# Nanobody design against a regulator of ribonuclease activity B domain protein

The target is a regulator of ribonuclease activity B domain-containing protein from Xanthomonadaceae.

Target sequence: MNSLEDIRALFADLREQTDWNVDGPLTWGYYFTDTSRERLKPLADHLAANGYRFVELYATEDNKRYFLHMERIERLRPETLFNRNQQMEALAAEFGVETFDGIDVEGPPG

Starting nanobody, numbered sequentially along the chain: QVKLEESGGGLVQAGRSLRLSCAASEHSFNLYNMGWFRQAPGKERESVAVIDYRSGSTSYADSVKGRFTISRDNAKKTLYLQMNSLKPEDTAVYYCAAKSIFRKNEESWGQGTQVTVSS

Predicted structure:
Amino acid sequence: MNSLEDIRALFADLREQTDWNVDGPLTWGYYFTDTSRERLKPLADHLAANGYRFVELYATEDNKRYFLHMERIERLRPETLFNRNQQMEALAAEFGVETFDGIDVEGPPG
Amino acid sequence: QVKLEESGGGLVQAGRSLRLSCAASEHSFNLYNMGWFRQAPGKERESVAVIDYRSGSTSYADSVKGRFTISRDNAKKTLYLQMNSLKPEDTAVYYCAAKSIFRKNEESWGQGTQVTVSS
Repeated sequence: MNSLEDIRALFADLREQTDWNVDGPLTWGYYFTDTSRERLKPLADHLAANGYRFVELYATEDNKRYFLHMERIERLRPETLFNRNQQMEALAAEFGVETFDGIDVEGPPG
Repeated sequence: QVKLEESGGGLVQAGRSLRLSCAASEHSFNLYNMGWFRQAPGKERESVAVIDYRSGSTSYADSVKGRFTISRDNAKKTLYLQMNSLKPEDTAVYYCAAKSIFRKNEESWGQGTQVTVSS
């Protein structure tokens, strides 16, 4: 899991390198990974019922690993994102999903 | 997942230059450590040049130091490899790759672009 310092640096990098209102709503992506597609599906359904949008469930080229990509448009601060990552890691464990793989971010939808 | 597309490869005479480009599809391009890798026939894929997303620090394979330069343009979401003083041993398929420090397991690779250096 990324440290709060890493997440603070992310926000600083976004302010410097984009024209986004970084303090406003952005499109935050959350990724989970497992060797079992079937373990990821209940987690995807849970997140979709709780305000996240399903983006994709895809496999590695060798079909040995799957990634679930969920997203949500929201305003976050470094501290709230750090807490969100802890919550996502706990949620993965609750559903028996191997790993909360991490995050990405895009600007507000057009 | 970031999508990567290489271009700029081709047939070139030894001693000449080529510039490779790697276009990325995602605004989150700024979050990726990126690099160029190459694979010659019958050989393992090897790292050629890498650039750290945060510091901008670069690192090169010994075989290309002083001849190749990696750079990136975050506004255009493009990674570059300037290849000068090309040698026949530089002949390979060149791949762009990206890995976010905010992801544990995902790596993204382009499909590759062929560089052939004739003597």

All structures and changes in binding below are predicted rather than measured.

## 1. R103->Y

Should the binder adopt R103->Y, the target is predicted to be held far more weakly. R103, in CDR3, lies against target Y31 and G102 and forms a salt bridge with target D101. Tyrosine cannot supply that charge, which may explain the loss, but the variant has no reliable pose to inspect. The starting design stays.

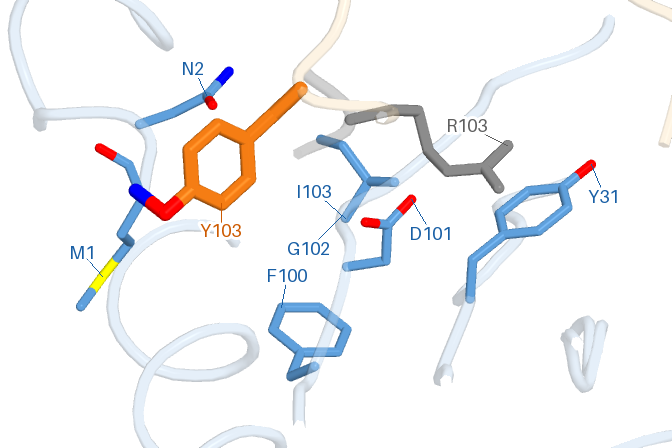
R103->Y near target Y31, D101 and G102, with the old side chain in gray, the new one in orange and target residues in blue. Throughout, dashed lines are the polar contacts of just the one model drawn; the discussion ignores those that don't recur across predictions.

## 2. E26->R, S28->A, Y53->G and F102->S

Together, these changes are expected to weaken binding greatly. Beforehand, the backbone of S28 in CDR1 hydrogen-bonds to target E106, Y53 in CDR2 hydrogen-bonds to target D13, and F102 in CDR3 nestles among target N2, D6, L10 and I103. Losing that phenyl ring is a plausible cause, but the candidate cannot be placed with confidence and no change is isolated. None is kept.

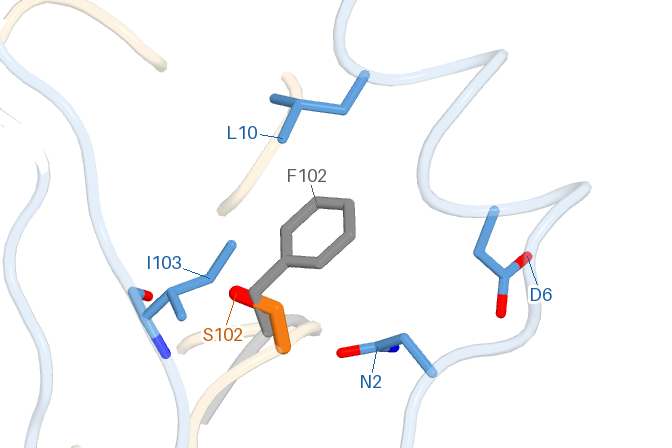
F102->S, laid onto the earlier design's pose, with target N2, D6, L10 and I103.

## 3. N30->Y

If N30->Y is applied to the binder, predicted binding stays about flat. N30, in CDR1, rests against target Q17, and tyrosine also reaches target T18. The extra surface seems to be tolerated without adding much, and N30 stays.

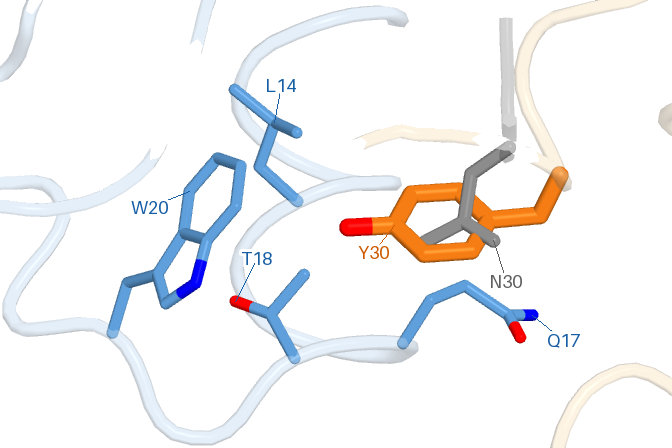
N30->Y beside target L14, Q17, T18 and W20.

## 4. N30->L, F102->Y, R103->P and K104->R

Here the combined changes sharply lower predicted binding. Three fall in the CDR3 stretch where the backbones of F102 and K104 pair with those of target I103 and D101. Proline removes the charge of R103 and a backbone NH, so it could disrupt this strand-like pairing. With no trustworthy pose, that remains an inference, and the set is dropped.

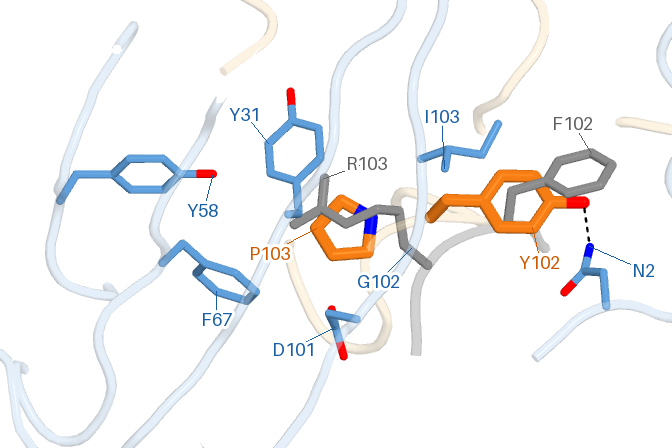
F102->Y and R103->P with target N2, Y31, D101, G102 and I103.

## 5. E106->P

With E106->P, computed binding comes out weaker than for the best design so far. Binder E106, in CDR3, hydrogen-bonds to target Y58 and lies against Y58 and F67. Proline makes no lasting contact. CDR3 gains some packing elsewhere, but binder Q1, H27 and L31 lose theirs, suggesting that the effect spreads beyond the changed site. E106 stays.

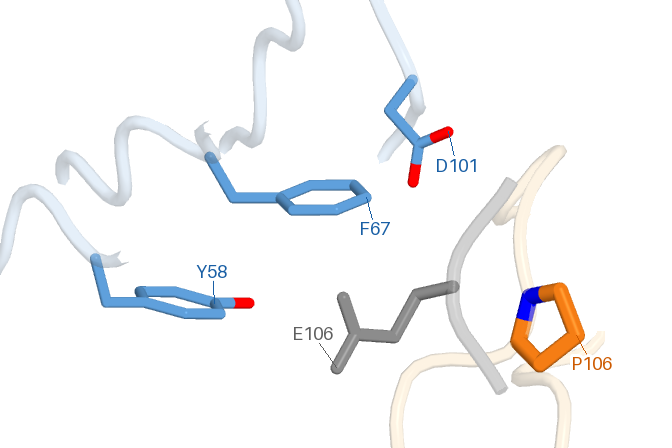
E106->P near target Y58, F67 and D101.

## 6. E26->K

The complex with the binder bearing E26->K is predicted to be tighter than with the best design so far. E26, in CDR1, only grazes target E106, an acid like itself. Lysine lies along that residue and forms salt bridges with both it and target D104. Reversing the charge probably turns repulsion from this acidic patch into attraction. K26 is carried forward.

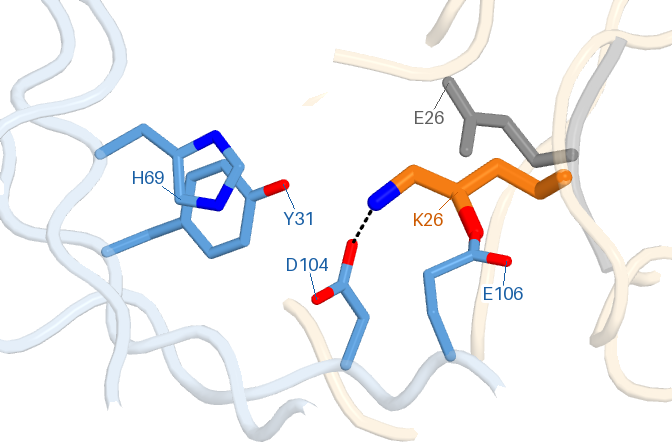
E26->K with target Y31, H69, D104 and E106.

## 7. N105->K

Should N105->K be adopted, the target is expected to be held more tightly. N105, in CDR3, sits against target F67 and hydrogen-bonds to target D101 through both backbone and side chain. Lysine keeps the backbone bond and the F67 contact, and extends along target R65 despite their like charges.

Elsewhere, binder S28 and R103 gain hydrogen bonds to target E106 and Y58 respectively, while binder Q1 and E106 lose theirs to target Y31 and Y58. These mixed contacts do not clearly explain the gain, though extra positive charge may suit a generally acidic surface. K105 joins K26 in the best design so far.

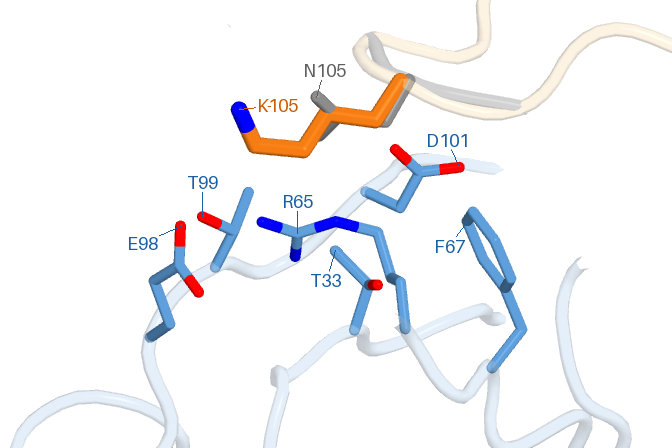
N105->K among target T33, R65, F67 and D101.

## 8. N30->D, Y53->F, F102->W and R103->P

This combination is expected to weaken binding severely. Y53->F removes the hydroxyl that bonds to target D13, F102->W enlarges a closely surrounded ring, and R103->P gives up the salt bridge to target D101. N30->D also adds an acid near an acidic target. No dependable pose emerges to separate these effects, and the candidate is set aside.

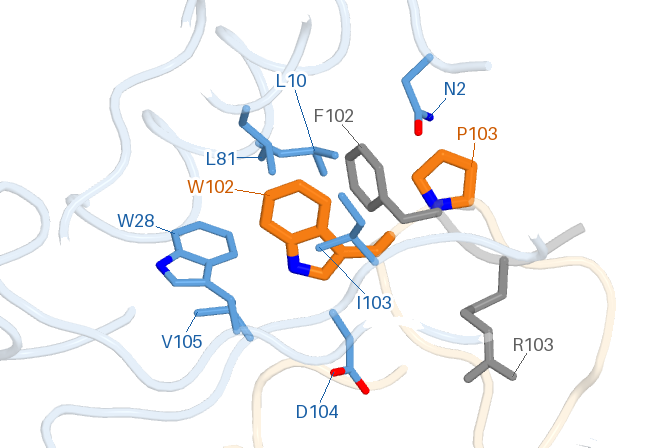
F102->W and R103->P with target N2, L10, I103, D104 and V105.

## 9. K26->E, Y32->L, I101->L and K105->Y

If these changes are applied, modelled binding goes down. Back as glutamate, position 26 loses its salt bridge to target D104 and its hydrogen bond to target Y31. L32, in CDR1, has no persistent contact, while L101 in CDR3 keeps the backbone bond to target N2. Y105 keeps its backbone bond to target D101 and lies against target T33, F67 and T99.

Candidate 6 makes the charge reversal at 26 a likely contributor, although the other changes may share the cost. None is retained.

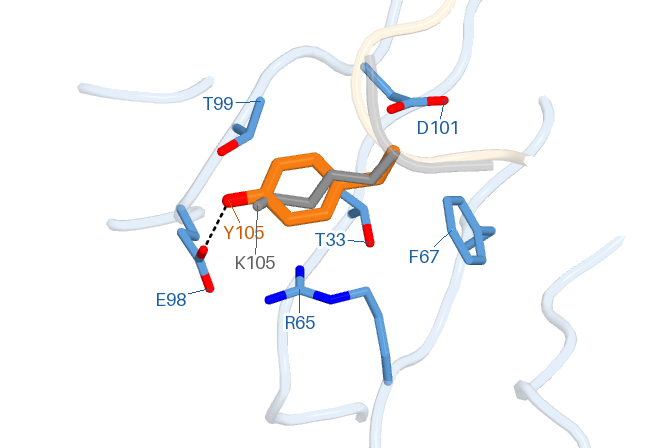
K105->Y among target T33, R65, F67, T99 and D101.

## 10. R54->E

Here R54->E lowers predicted binding. R54, in CDR2, forms a salt bridge with D13 on the target's helix, whereas glutamate holds no stable contact. A negative charge is probably unwelcome near that aspartate. R54 stays.

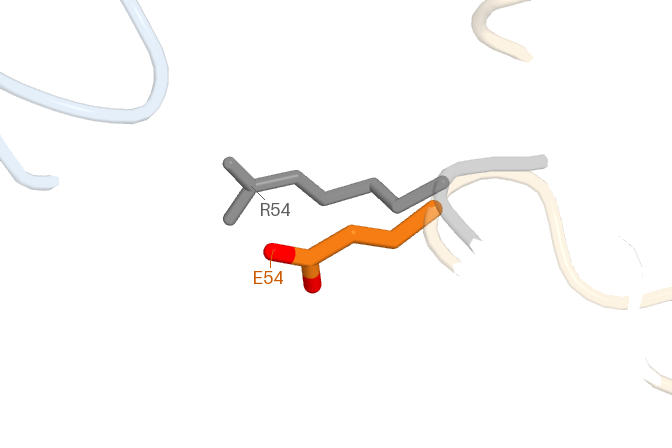
R54->E, with the old binder laid onto the new pose and no target residue close enough to be drawn.

## 11. E106->Y

With E106->Y, predicted binding comes out far weaker than for the best design so far. The binder's glutamate rests against target F67, but tyrosine finds no regular partner and the pose shifts. In CDR1, K26 loses its bonds to target Y31 and D104, and S28 loses its bond to the backbone of target V105. In this setting, the larger residue appears to unsettle distant contacts. The change is not kept.

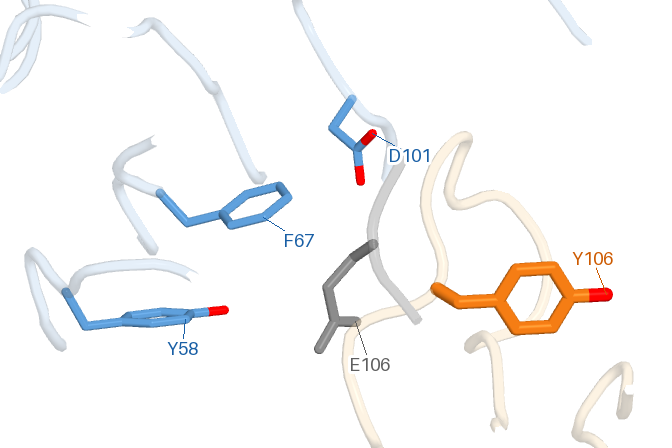
E106->Y near target Y58, F67 and D101.

## 12. F102->W, R103->Y, K105->N and E106->M

The complex bearing these CDR3 changes is predicted to be much looser than with the best design so far. W102 keeps the contacts of phenylalanine and adds target I7, while M106 lies against target Y31 and F67. However, Y103 trades the salt bridge with target D101 for a hydrogen bond to target D104, and N105 no longer reaches target R65 or F67.

The result fits candidates 1 and 7, which favor R103 and K105. New hydrophobic contacts apparently fail to compensate, and the set is discarded.

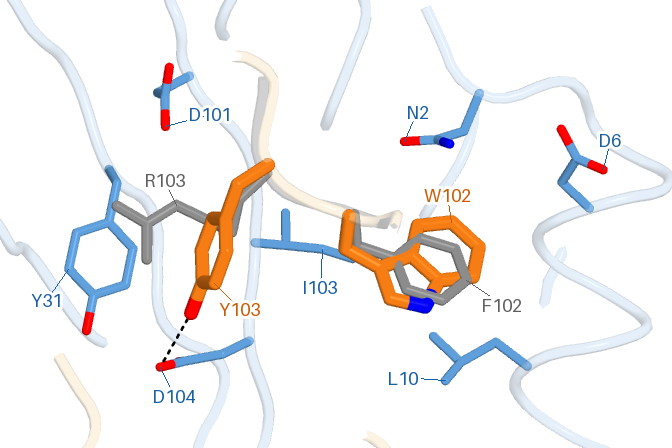
F102->W and R103->Y with target N2, D6, L10, Y31, D101, I103 and D104.

## 13. K104->L

Should K104->L be adopted, the target is predicted to be held about equally tightly. Leucine gives up the lysine's salt bridge to target E89 and its hydrogen bond to the backbone of target F100. It keeps the backbone bonds and packing with target D101, which suggests that these matter more here than the charged tip. K104 stays.

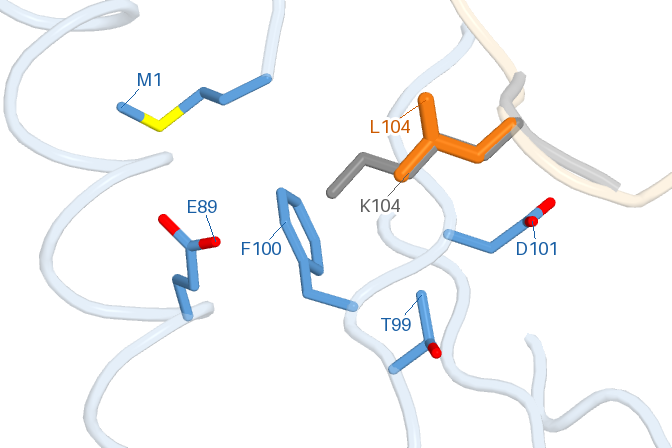
K104->L beside target E89, T99, F100 and D101.

## 14. R54->M

R54->M is expected to leave binding roughly as is. Methionine loses the salt bridge to target D13 and only brushes target A9 and D13, while binder K26 loses its bond to target Y31. Read with candidate 10, this suggests that avoiding an acid at 54 matters more than having the salt bridge. R54 is retained.

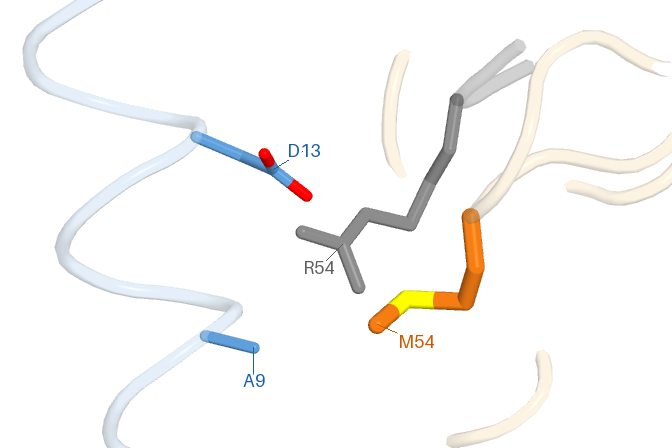
R54->M next to target A9 and D13.

## 15. E106->K

If E106->K is applied to the binder, computed binding drops steeply. Lysine does not maintain the contact with target F67. Binder R103 also loses its hydrogen bond to target Y58, and K105 its packing against target R65. Another positive charge in an already basic CDR3 may disturb the loop, so added lysine is not helpful everywhere. E106 stays.

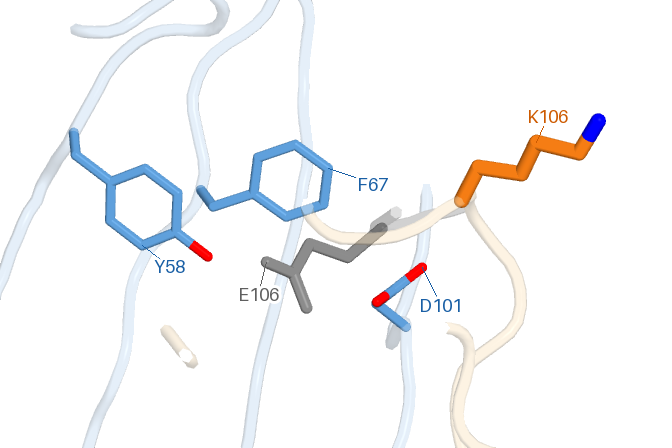
E106->K near target Y58, F67 and D101.

## 16. S28->A, L31->T, Y32->F and F102->I

Here the changes together lower modelled binding. A28 loses the serine's hydrogen bonds to target V105 and E106, T31 loses the leucine's packing against target L14, and F32 has no consistent contact. I102 still meets target L10 and I103, but loses target N2 and D6 and the backbone pairing with I103. Both CDR1 and CDR3 give up contacts, so the cost cannot be assigned to one change. None is carried forward.

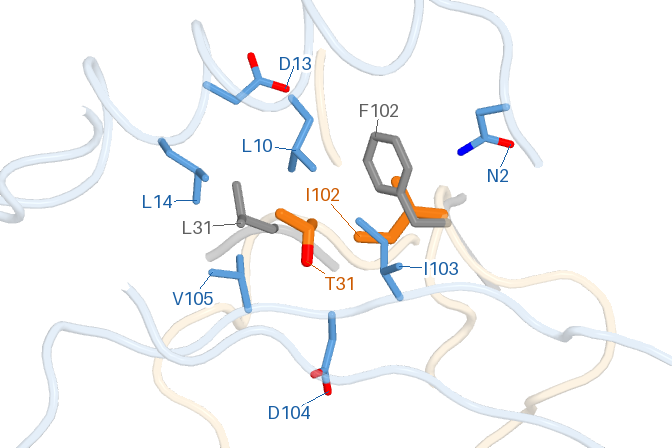
F102->I and L31->T with target N2, L10, D13, L14 and I103.

## 17. N30->S, Y53->A, E106->Y and E107->I

With these changes, predicted binding comes out stronger than for the best design so far. A53 gives up the hydrogen bond to target D13, and S30 now makes one, where N30 only skimmed target Q17. Y106 settles against target Y58 and F67, while I107 in CDR3, like the glutamate before it, makes no sustained contact. Binder H27 gains packing against target L14 and T18, although K26 and S28 each lose a hydrogen bond.

E106->Y alone is strongly unfavorable in candidate 11, so its effect appears to depend on the accompanying changes. They may let the binder sit in a way that accommodates the ring, but none can be credited individually. All four are kept.

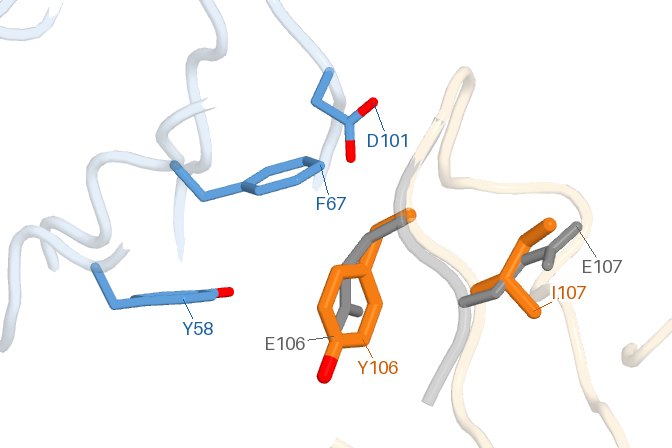
E106->Y and E107->I with target Y58, F67 and D101.

## Final design

Candidate 17 is the best overall, carrying E26->K, N30->S, Y53->A, N105->K, E106->Y and E107->I. It is predicted to bind far better than the starting design, with a confidently modelled interface.

Final sequence: QVKLEESGGGLVQAGRSLRLSCAASKHSFSLYNMGWFRQAPGKERESVAVIDARSGSTSYADSVKGRFTISRDNAKKTLYLQMNSLKPEDTAVYYCAAKSIFRKKYISWGQGTQVTVSS

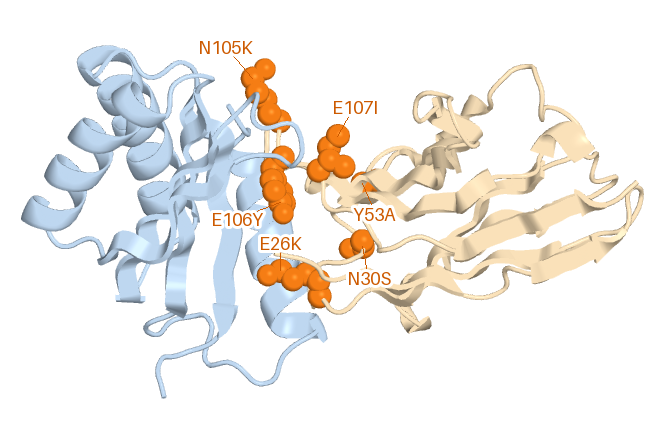
The whole final complex, with the target in pale blue, the binder in pale orange and side chains that differ from the start as orange spheres.

## What the target wants from a binder

The predictions favor a CDR3 whose backbone pairs with the target strand at D101 and I103. Binder F102 fills the site between that strand and the helix bearing target D6, I7 and L10. Every candidate replacing it fares worse, though always with other changes present. R103 pairs with target D101 and is best left as arginine. Position 104 accepts lysine or leucine, and 105 favors lysine over asparagine.

In CDR1, the predictions favor lysine at 26, facing target D104 and E106. In the final model, binder H27 and L31 lie against the target's helix, and the small hydroxyl side chains of S28 and S30 bond to target D13. Position 54 accepts arginine or methionine.

The main things to avoid are acids at binder positions 26 and 54, and changes that risk the CDR3 backbone pairing, such as proline at 103. Binder position 106 needs care: proline, lysine and tyrosine each weaken predicted binding alone, and tyrosine against target Y58 and F67 is favored only in the company of S30, A53 and I107.